The target was the curli production assembly/transport component CsgE from Flavobacterium.

Target sequence, possibly a single domain: MRGIITDDTKTKMGKDFYDRYYYKYNDIGINADKIVTIGEEYSFARNTAITVSIDNEVIYEFLARPDDEFLDAVAEESVNATFTYLKEKEKERKYFTQY

Starting nanobody binder, numbered sequentially along the chain: EVQLLESGGGEVQPGGSLRLSCAASGFTLSTYVTSWYRQAPGKQREWVSTIFTTGSIAYAESVKGRFTISRDNAKNTLYLQMSSLRAEDTAVYYCAAKDLSDGPVNVLYFSDGAYWGQGTLVTVKP

A model of the two together, with the target as the first chain:
Amino acid sequence: MRGIITDDTKTKMGKDFYDRYYYKYNDIGINADKIVTIGEEYSFARNTAITVSIDNEVIYEFLARPDDEFLDAVAEESVNATFTYLKEKEKERKYFTQY
Amino acid sequence: EVQLLESGGGEVQPGGSLRLSCAASGFTLSTYVTSWYRQAPGKQREWVSTIFTTGSIAYAESVKGRFTISRDNAKNTLYLQMSSLRAEDTAVYYCAAKDLSDGPVNVLYFSDGAYWGQGTLVTVKP
């Protein structure tokens, strides 16, 4: 079972992050029936923010920078955050549904 | 200096409601990622809800449908409206805020650089 990663970015830098996230996500082999969305919009801080959302709930947010090391680091960290979030959500579902 | 001050905690019966407030001073709350966390006695701190700098909102599964986070930018105050309270909601509730310029925000793990309030105790009587 494979995840779906939607690219809702608007800039080249956002697309660069999306590409890095996409490859790291698939390298980990996350297996979930969830939709991940990579978003990009102006924040109240008057900067471009990139978000990672699972089923329309944001779990990770950062300010975009045109810095390869930074984009690689946040891509890796956000994929790990996605994995942890999905594992916690599956644990909660099993706890509440029976046993 | 930056301060976050929680209020509104107290004792409540199961099924009851409370509204927590977090007044911010020394910075503009709306330009920060703002969150509620809670810590029950003997437990690790647990994420409750977040408003991101884009205005997007997220909730922990355990509180979805029962808690509502909101922010009044004119009053520089973050709120948590709690309804249908249960015994497992008993905890000290903390307000937190983080400037994205200090690094990314992961809802499950607040990194260094966040500001925290002192907490307000919510007790749901059995």

All structures and outcomes below reflect how a computational model saw the interface, and none was measured in a laboratory.

The first mutant changed binder Thr53 to Tyr, Leu100 to Tyr and Val105 to Lys. Thr53 and the Val105 backbone had hydrogen-bonded to target Glu61, while Leu100 lay against target Glu61, Phe62 and Leu63. Computed binding dropped sharply. The model could not place the binder reliably, so crowding by the new rings was only a possible cause.

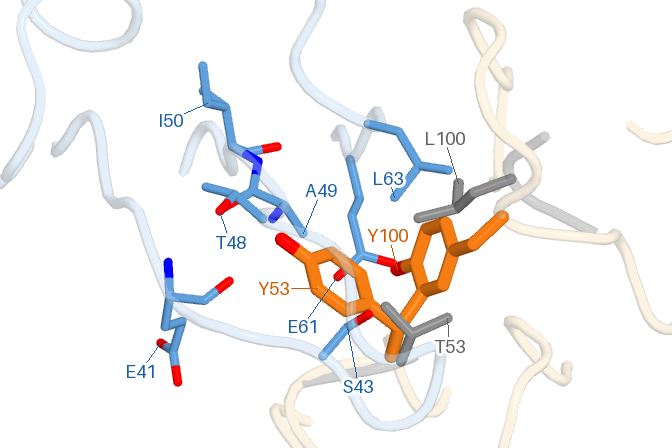
Thr53 to Tyr and Leu100 to Tyr are overlaid on the earlier pose near target Ser43, Glu61 and Leu63, with old side chains gray, new ones orange and target residues blue. Here and below, any dashes link polar atoms that lie close in one sampled model; the text follows the consensus of the predictions, so the two can differ.

Binder Ser101, a CDR3 residue that grazed target Leu63, was mutated to Gly. Predicted binding was essentially unchanged, and the starting sequence remained the working design. Gly only brushed target Leu63 and Arg65, suggesting that the Ser hydroxyl had contributed little.

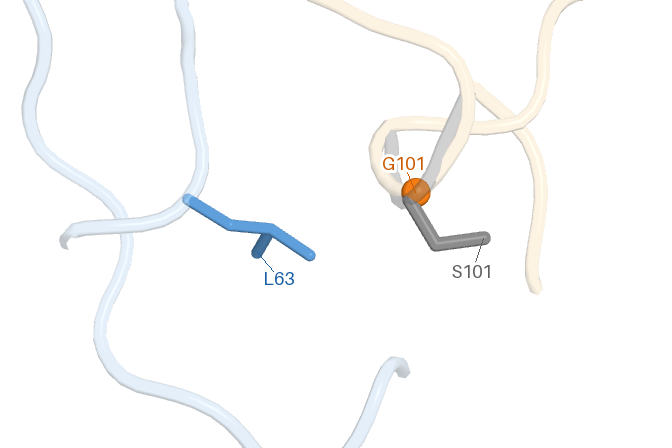
Ser101 to Gly is shown beside target Leu63.

Mutating binder Thr53 to Val altered a CDR2 residue that hydrogen-bonded to target Glu61 through both side chain and backbone. By the model, this mutant was far less likely to bind. No dependable pose emerged. Because Val resembles Thr with a methyl replacing the hydroxyl, the lost polar group was the likely cause.

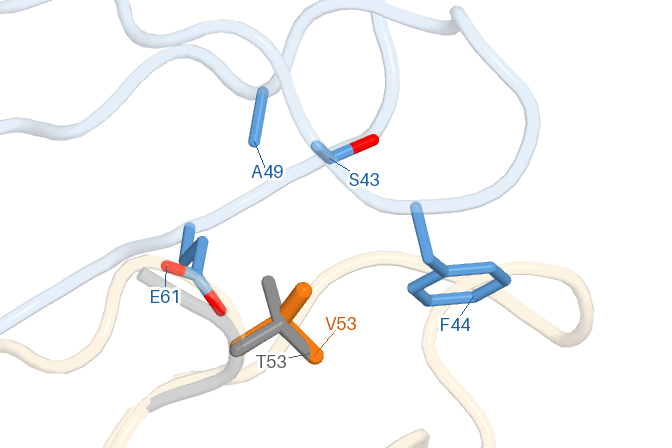
Thr53 to Val is shown with target Ser43, Phe44, Ala49 and Glu61.

Binder Ala58, which rested against target Glu57, was changed to Arg. The mutation was predicted to weaken binding. Arg formed a salt bridge with target Glu57 and a hydrogen bond to the target Val58 backbone, but binder Val107 lost its backbone pairing and packing with target Ile59, and binder Leu108 left target Tyr85. Accommodating the long side chain apparently cost more in CDR3 than it gained locally.

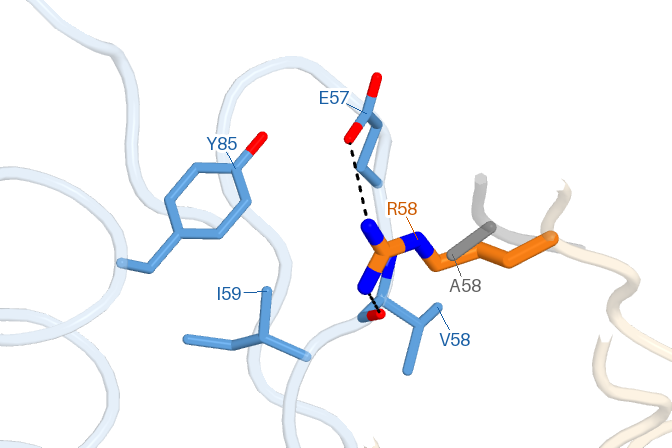
Ala58 to Arg appears with target Glu57, Val58, Ile59 and Tyr85.

The next mutant combined binder Ser30 to Trp, Thr31 to Met and Val105 to Asn. Ser30 had no consistent partner, Thr31 skimmed target Phe44, and Val105 paired with the target Glu61 backbone. Computed binding fell steeply. Without a reliable pose, the loss could not be traced to any one mutation.

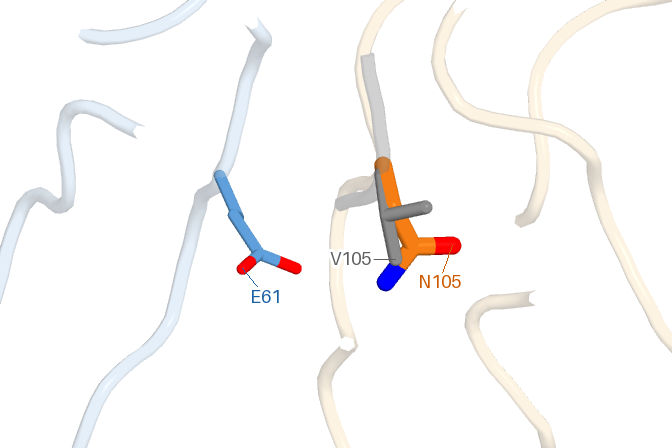
Val105 to Asn is shown next to target Glu61.

Binder Ser101, in glancing contact with target Leu63, was then mutated to Pro. The model found binding about as likely as before. Pro settled against target Leu63, but that added nonpolar contact seemed to matter little, and the mutation was not kept.

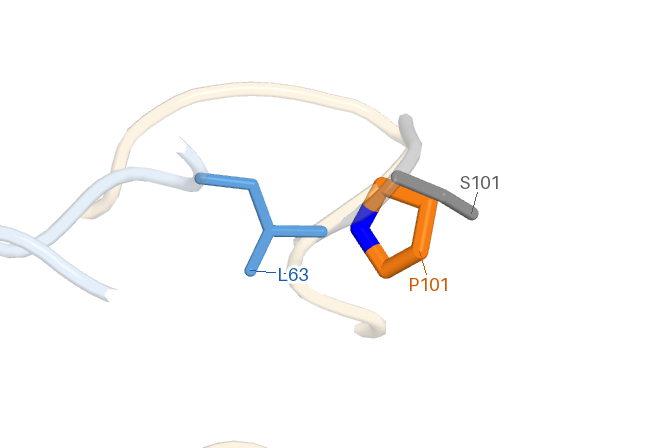
Ser101 to Pro is shown beside target Leu63.

Binder Ser56 to Tyr replaced a small CDR2 residue lying against target Val58. This was predicted to diminish binding greatly. The binder had no well-defined placement, perhaps because an aromatic ring could not fit where the loop ran close to the target.

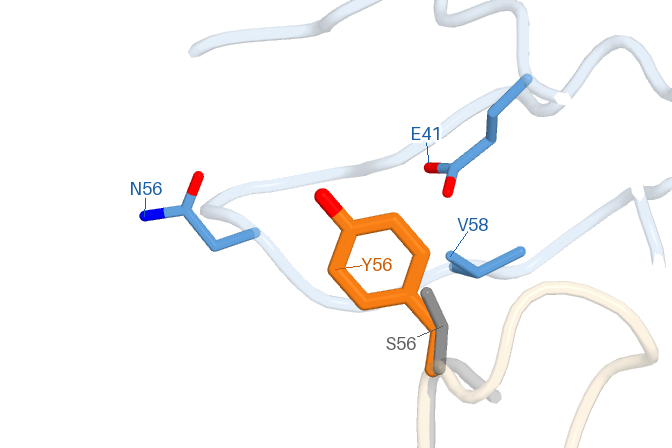
Ser56 to Tyr is overlaid on the earlier pose near target Glu41, Asn56 and Val58.

Binder Tyr59, which only just reached target Glu57, was changed to Glu. Computed binding held roughly level, and Tyr was retained. The new residue hydrogen-bonded to target Glu57 through its backbone, which requires no particular side chain. Added packing of binder Thr31 on target Phe44 and binder Leu108 on target Glu88 brought no evident benefit.

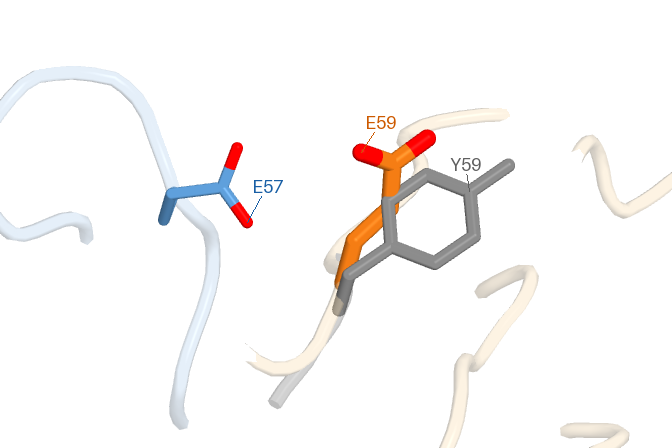
Tyr59 to Glu appears with target Glu57.

Binder Thr53 to Gln put a longer polar side chain in place of the one bonded to target Glu61. Computed binding went down. Gln kept the backbone hydrogen bond and leaned on target Phe44, but lost the side-chain bond. Although binder Thr54 gained a bond to target Glu61, the short reach of the Thr53 hydroxyl appeared to suit this site better.

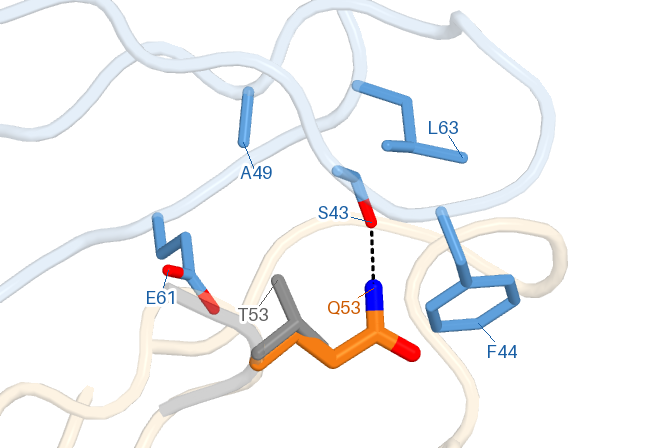
Thr53 to Gln is shown among target Ser43, Phe44, Glu61 and Leu63.

Another mutant carried binder Thr31 to Val, Phe52 to Ser and Ala58 to Arg. Thr31 had grazed target Phe44, Phe52 had covered target Val58, Ile59 and Glu61, and Ala58 had touched target Glu57. The combination was much less likely to bind, according to the model. It yielded no trustworthy pose. Removing the ring plausibly added to the penalty seen with Arg alone, though that effect was not isolated.

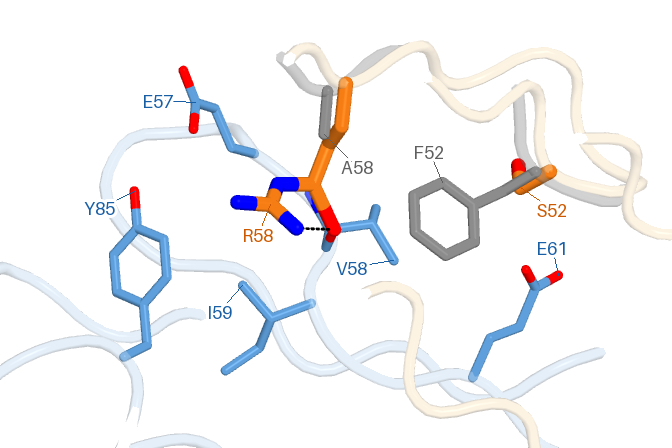
Ala58 to Arg and Phe52 to Ser appear with target Glu57, Val58, Ile59 and Glu61.

Binder Pro104, nestled against target Tyr60 and Phe62, was mutated to Ile. The model predicted weaker binding. It could not settle on an interface, but Pro may have both fitted the aromatic surface and shaped CDR3 for the neighboring backbone pairing.

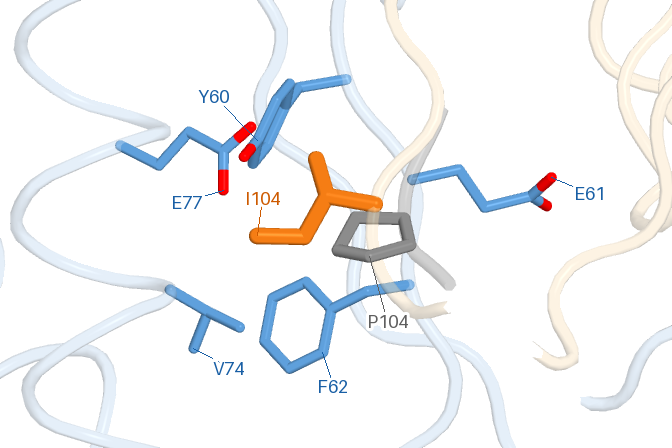
Pro104 to Ile is shown with target Tyr60, Phe62 and Val74.

Binder Ser101 to Lys lengthened the residue that skimmed target Leu63. This mutation was predicted to strengthen binding and entered the working design. Lys packed against target Phe44, as did binder Thr31. Its long aliphatic stem probably helped by reaching a ring that Ser, Gly and Pro had not contacted, since no salt bridge appeared.

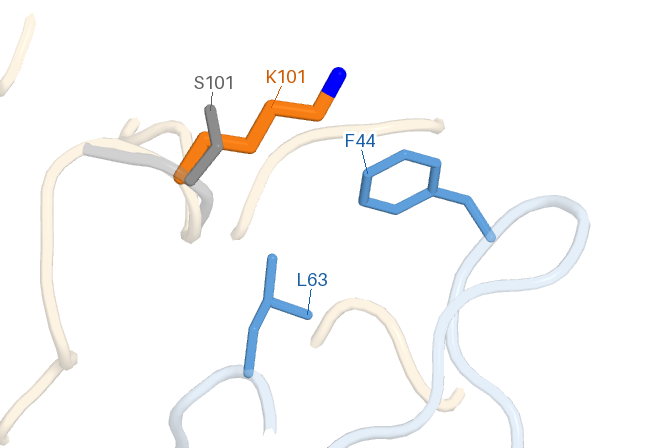
Ser101 to Lys appears with target Phe44 and Leu63.

On that background, binder Ala58, now lightly touching target Glu57 and Val58, was changed to Ser. Computed binding went up, and the mutation was carried forward. Ser hydrogen-bonded to the target Val58 backbone as Arg had, but was apparently small enough to leave the CDR3 contacts intact.

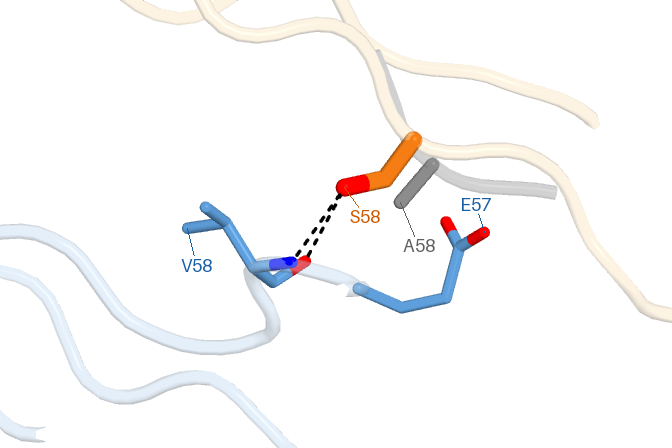
Ala58 to Ser is shown beside target Glu57 and Val58.

Binder Thr53 to Val, Tyr59 to Arg and Leu108 to Lys were then made together. In the working design, Thr53 bonded to target Ser43 and Glu61 and touched Phe44, the Tyr59 backbone bonded to target Glu57, and Leu108 lay on target Thr84 and Tyr85. Predicted binding weakened severely. Val53 and Arg59 kept only the backbone bonds, Lys108 traded packing on the helix for a salt bridge with target Glu88, and binder Lys101 shifted from target Phe44 to Leu63. The new charge pair apparently could not offset the combined losses.

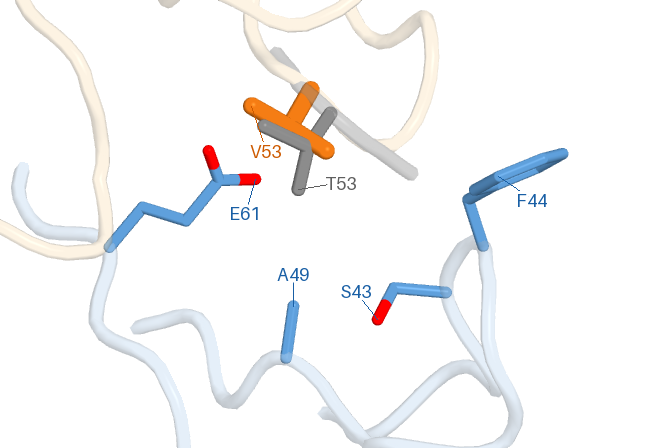
Thr53 to Val appears with target Ser43, Phe44 and Glu61.

A further mutant changed binder Phe52 to Trp, Leu100 to Arg and Val107 to Tyr. The original residues lined one target strand, with Phe52 on target Val58 and Glu61, Leu100 on target Glu61 through Leu63, and Val107 on target Ile59. Computed binding decreased greatly. Yet Trp bonded to the target Val58 backbone, Arg bonded to target Ser43 and formed a salt bridge with target Glu61, and Tyr reached target Ala81 and Tyr85. Meanwhile, binder Thr53 lost target Ser43 and Phe44, and binder Thr31 also left that ring. These losses may have mattered, but the contacts did not fully explain so large a drop.

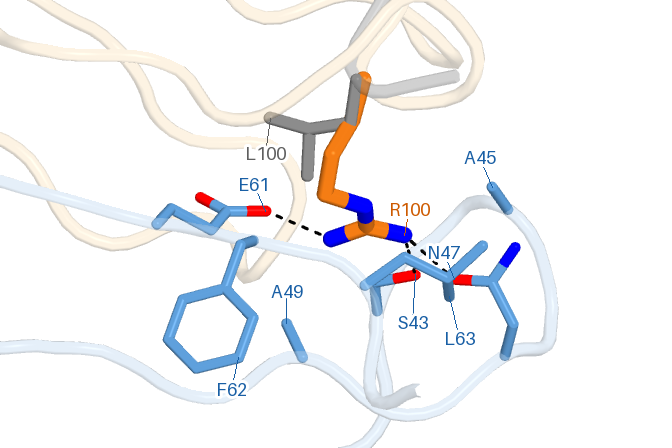
Leu100 to Arg is shown among target Ser43, Glu61, Phe62 and Leu63.

Binder Thr53 to Val was next made alone in the working design, where Thr engaged target Ser43, Phe44 and Glu61. It was predicted to diminish binding, though less drastically than in the starting design. Val retained only the backbone bond to target Glu61, and binder Lys101 lost target Phe44, again pointing to the hydroxyl as an anchor.

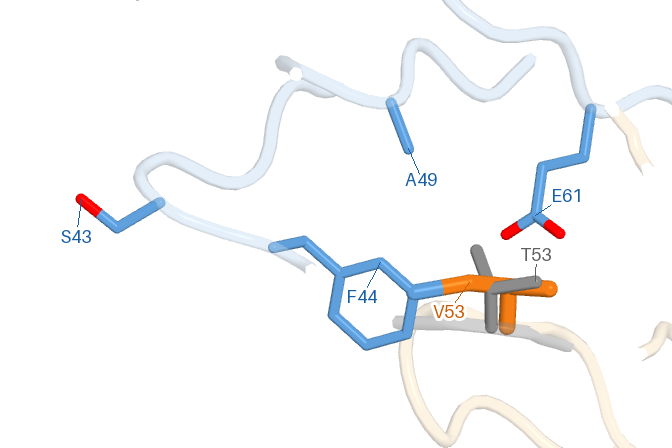
Thr53 to Val is shown near target Ser43, Phe44, Ala49 and Glu61.

The next mutant combined binder Thr54 to Ile, Lys101 to Gly and Tyr109 to Pro. Thr54 had touched target Glu41 and bonded to target Glu61, Lys101 had rested on target Phe44, and Tyr109 on target Thr84. The set was predicted to boost binding and became the working design. Ile packed against target Glu41 and Thr51 and bonded to target Glu61 through its backbone, whereas Gly only grazed target Leu63 and Pro had no stable partner. Binder Phe52, Thr53 and Ser58 gained packing on target Ile59, Glu61 and Glu57, respectively. CDR2 may have seated more closely, but no single mutation could be credited.

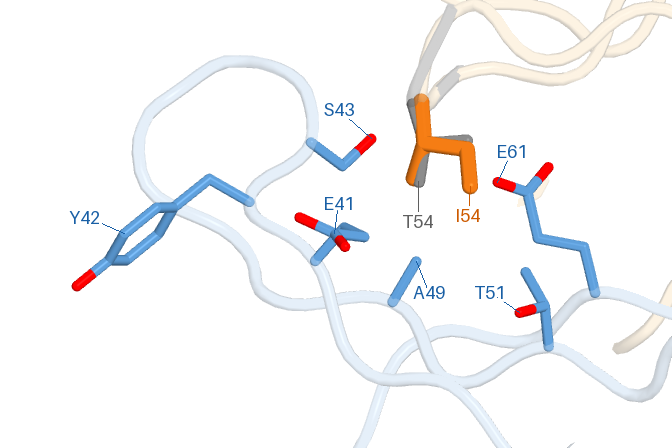
Thr54 to Ile appears with target Glu41, Thr51 and Glu61.

This mutant was the best overall, with a confidently modelled interface, and was predicted to be far more likely to bind than the starting design. It differed from the start by Thr54 to Ile, Ala58 to Ser, Ser101 to Gly and Tyr109 to Pro.

Final sequence: EVQLLESGGGEVQPGGSLRLSCAASGFTLSTYVTSWYRQAPGKQREWVSTIFTIGSISYAESVKGRFTISRDNAKNTLYLQMSSLRAEDTAVYYCAAKDLGDGPVNVLPFSDGAYWGQGTLVTVKP

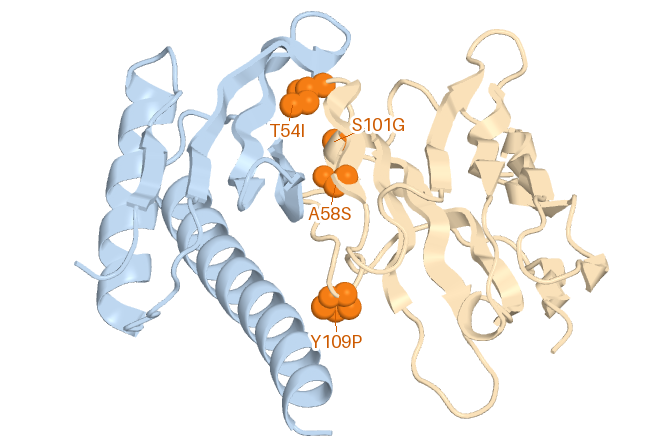
The whole final complex is shown with the target pale blue, the binder pale orange and side chains that differ from the start as orange spheres.

Overall, the predictions favored a binder that followed the target strand from Glu57 to Leu63. In CDR3, the backbones of Val105 and Val107 paired with target Glu61 and Ile59, flanked by nonpolar packing from binder Leu100, the rigid Pro104, and Leu108, which met the target helix at Tyr85. In CDR2, the favored pattern was an aromatic Phe52, a Thr53 hydroxyl for target Ser43 and Glu61, a small residue at 56 and a small hydrogen-bonding one at 58. Ile was accommodated at binder position 54, and position 101 tolerated varied side chains. Binder framework residues Glu61 and Lys64 formed salt bridges with target Lys89 and Glu57, although their importance was not tested. The predictions disfavored replacing binder Thr53 or Pro104, adding bulk at 56 or 58, and gaining new salt bridges at the expense of existing packing and hydrogen bonds.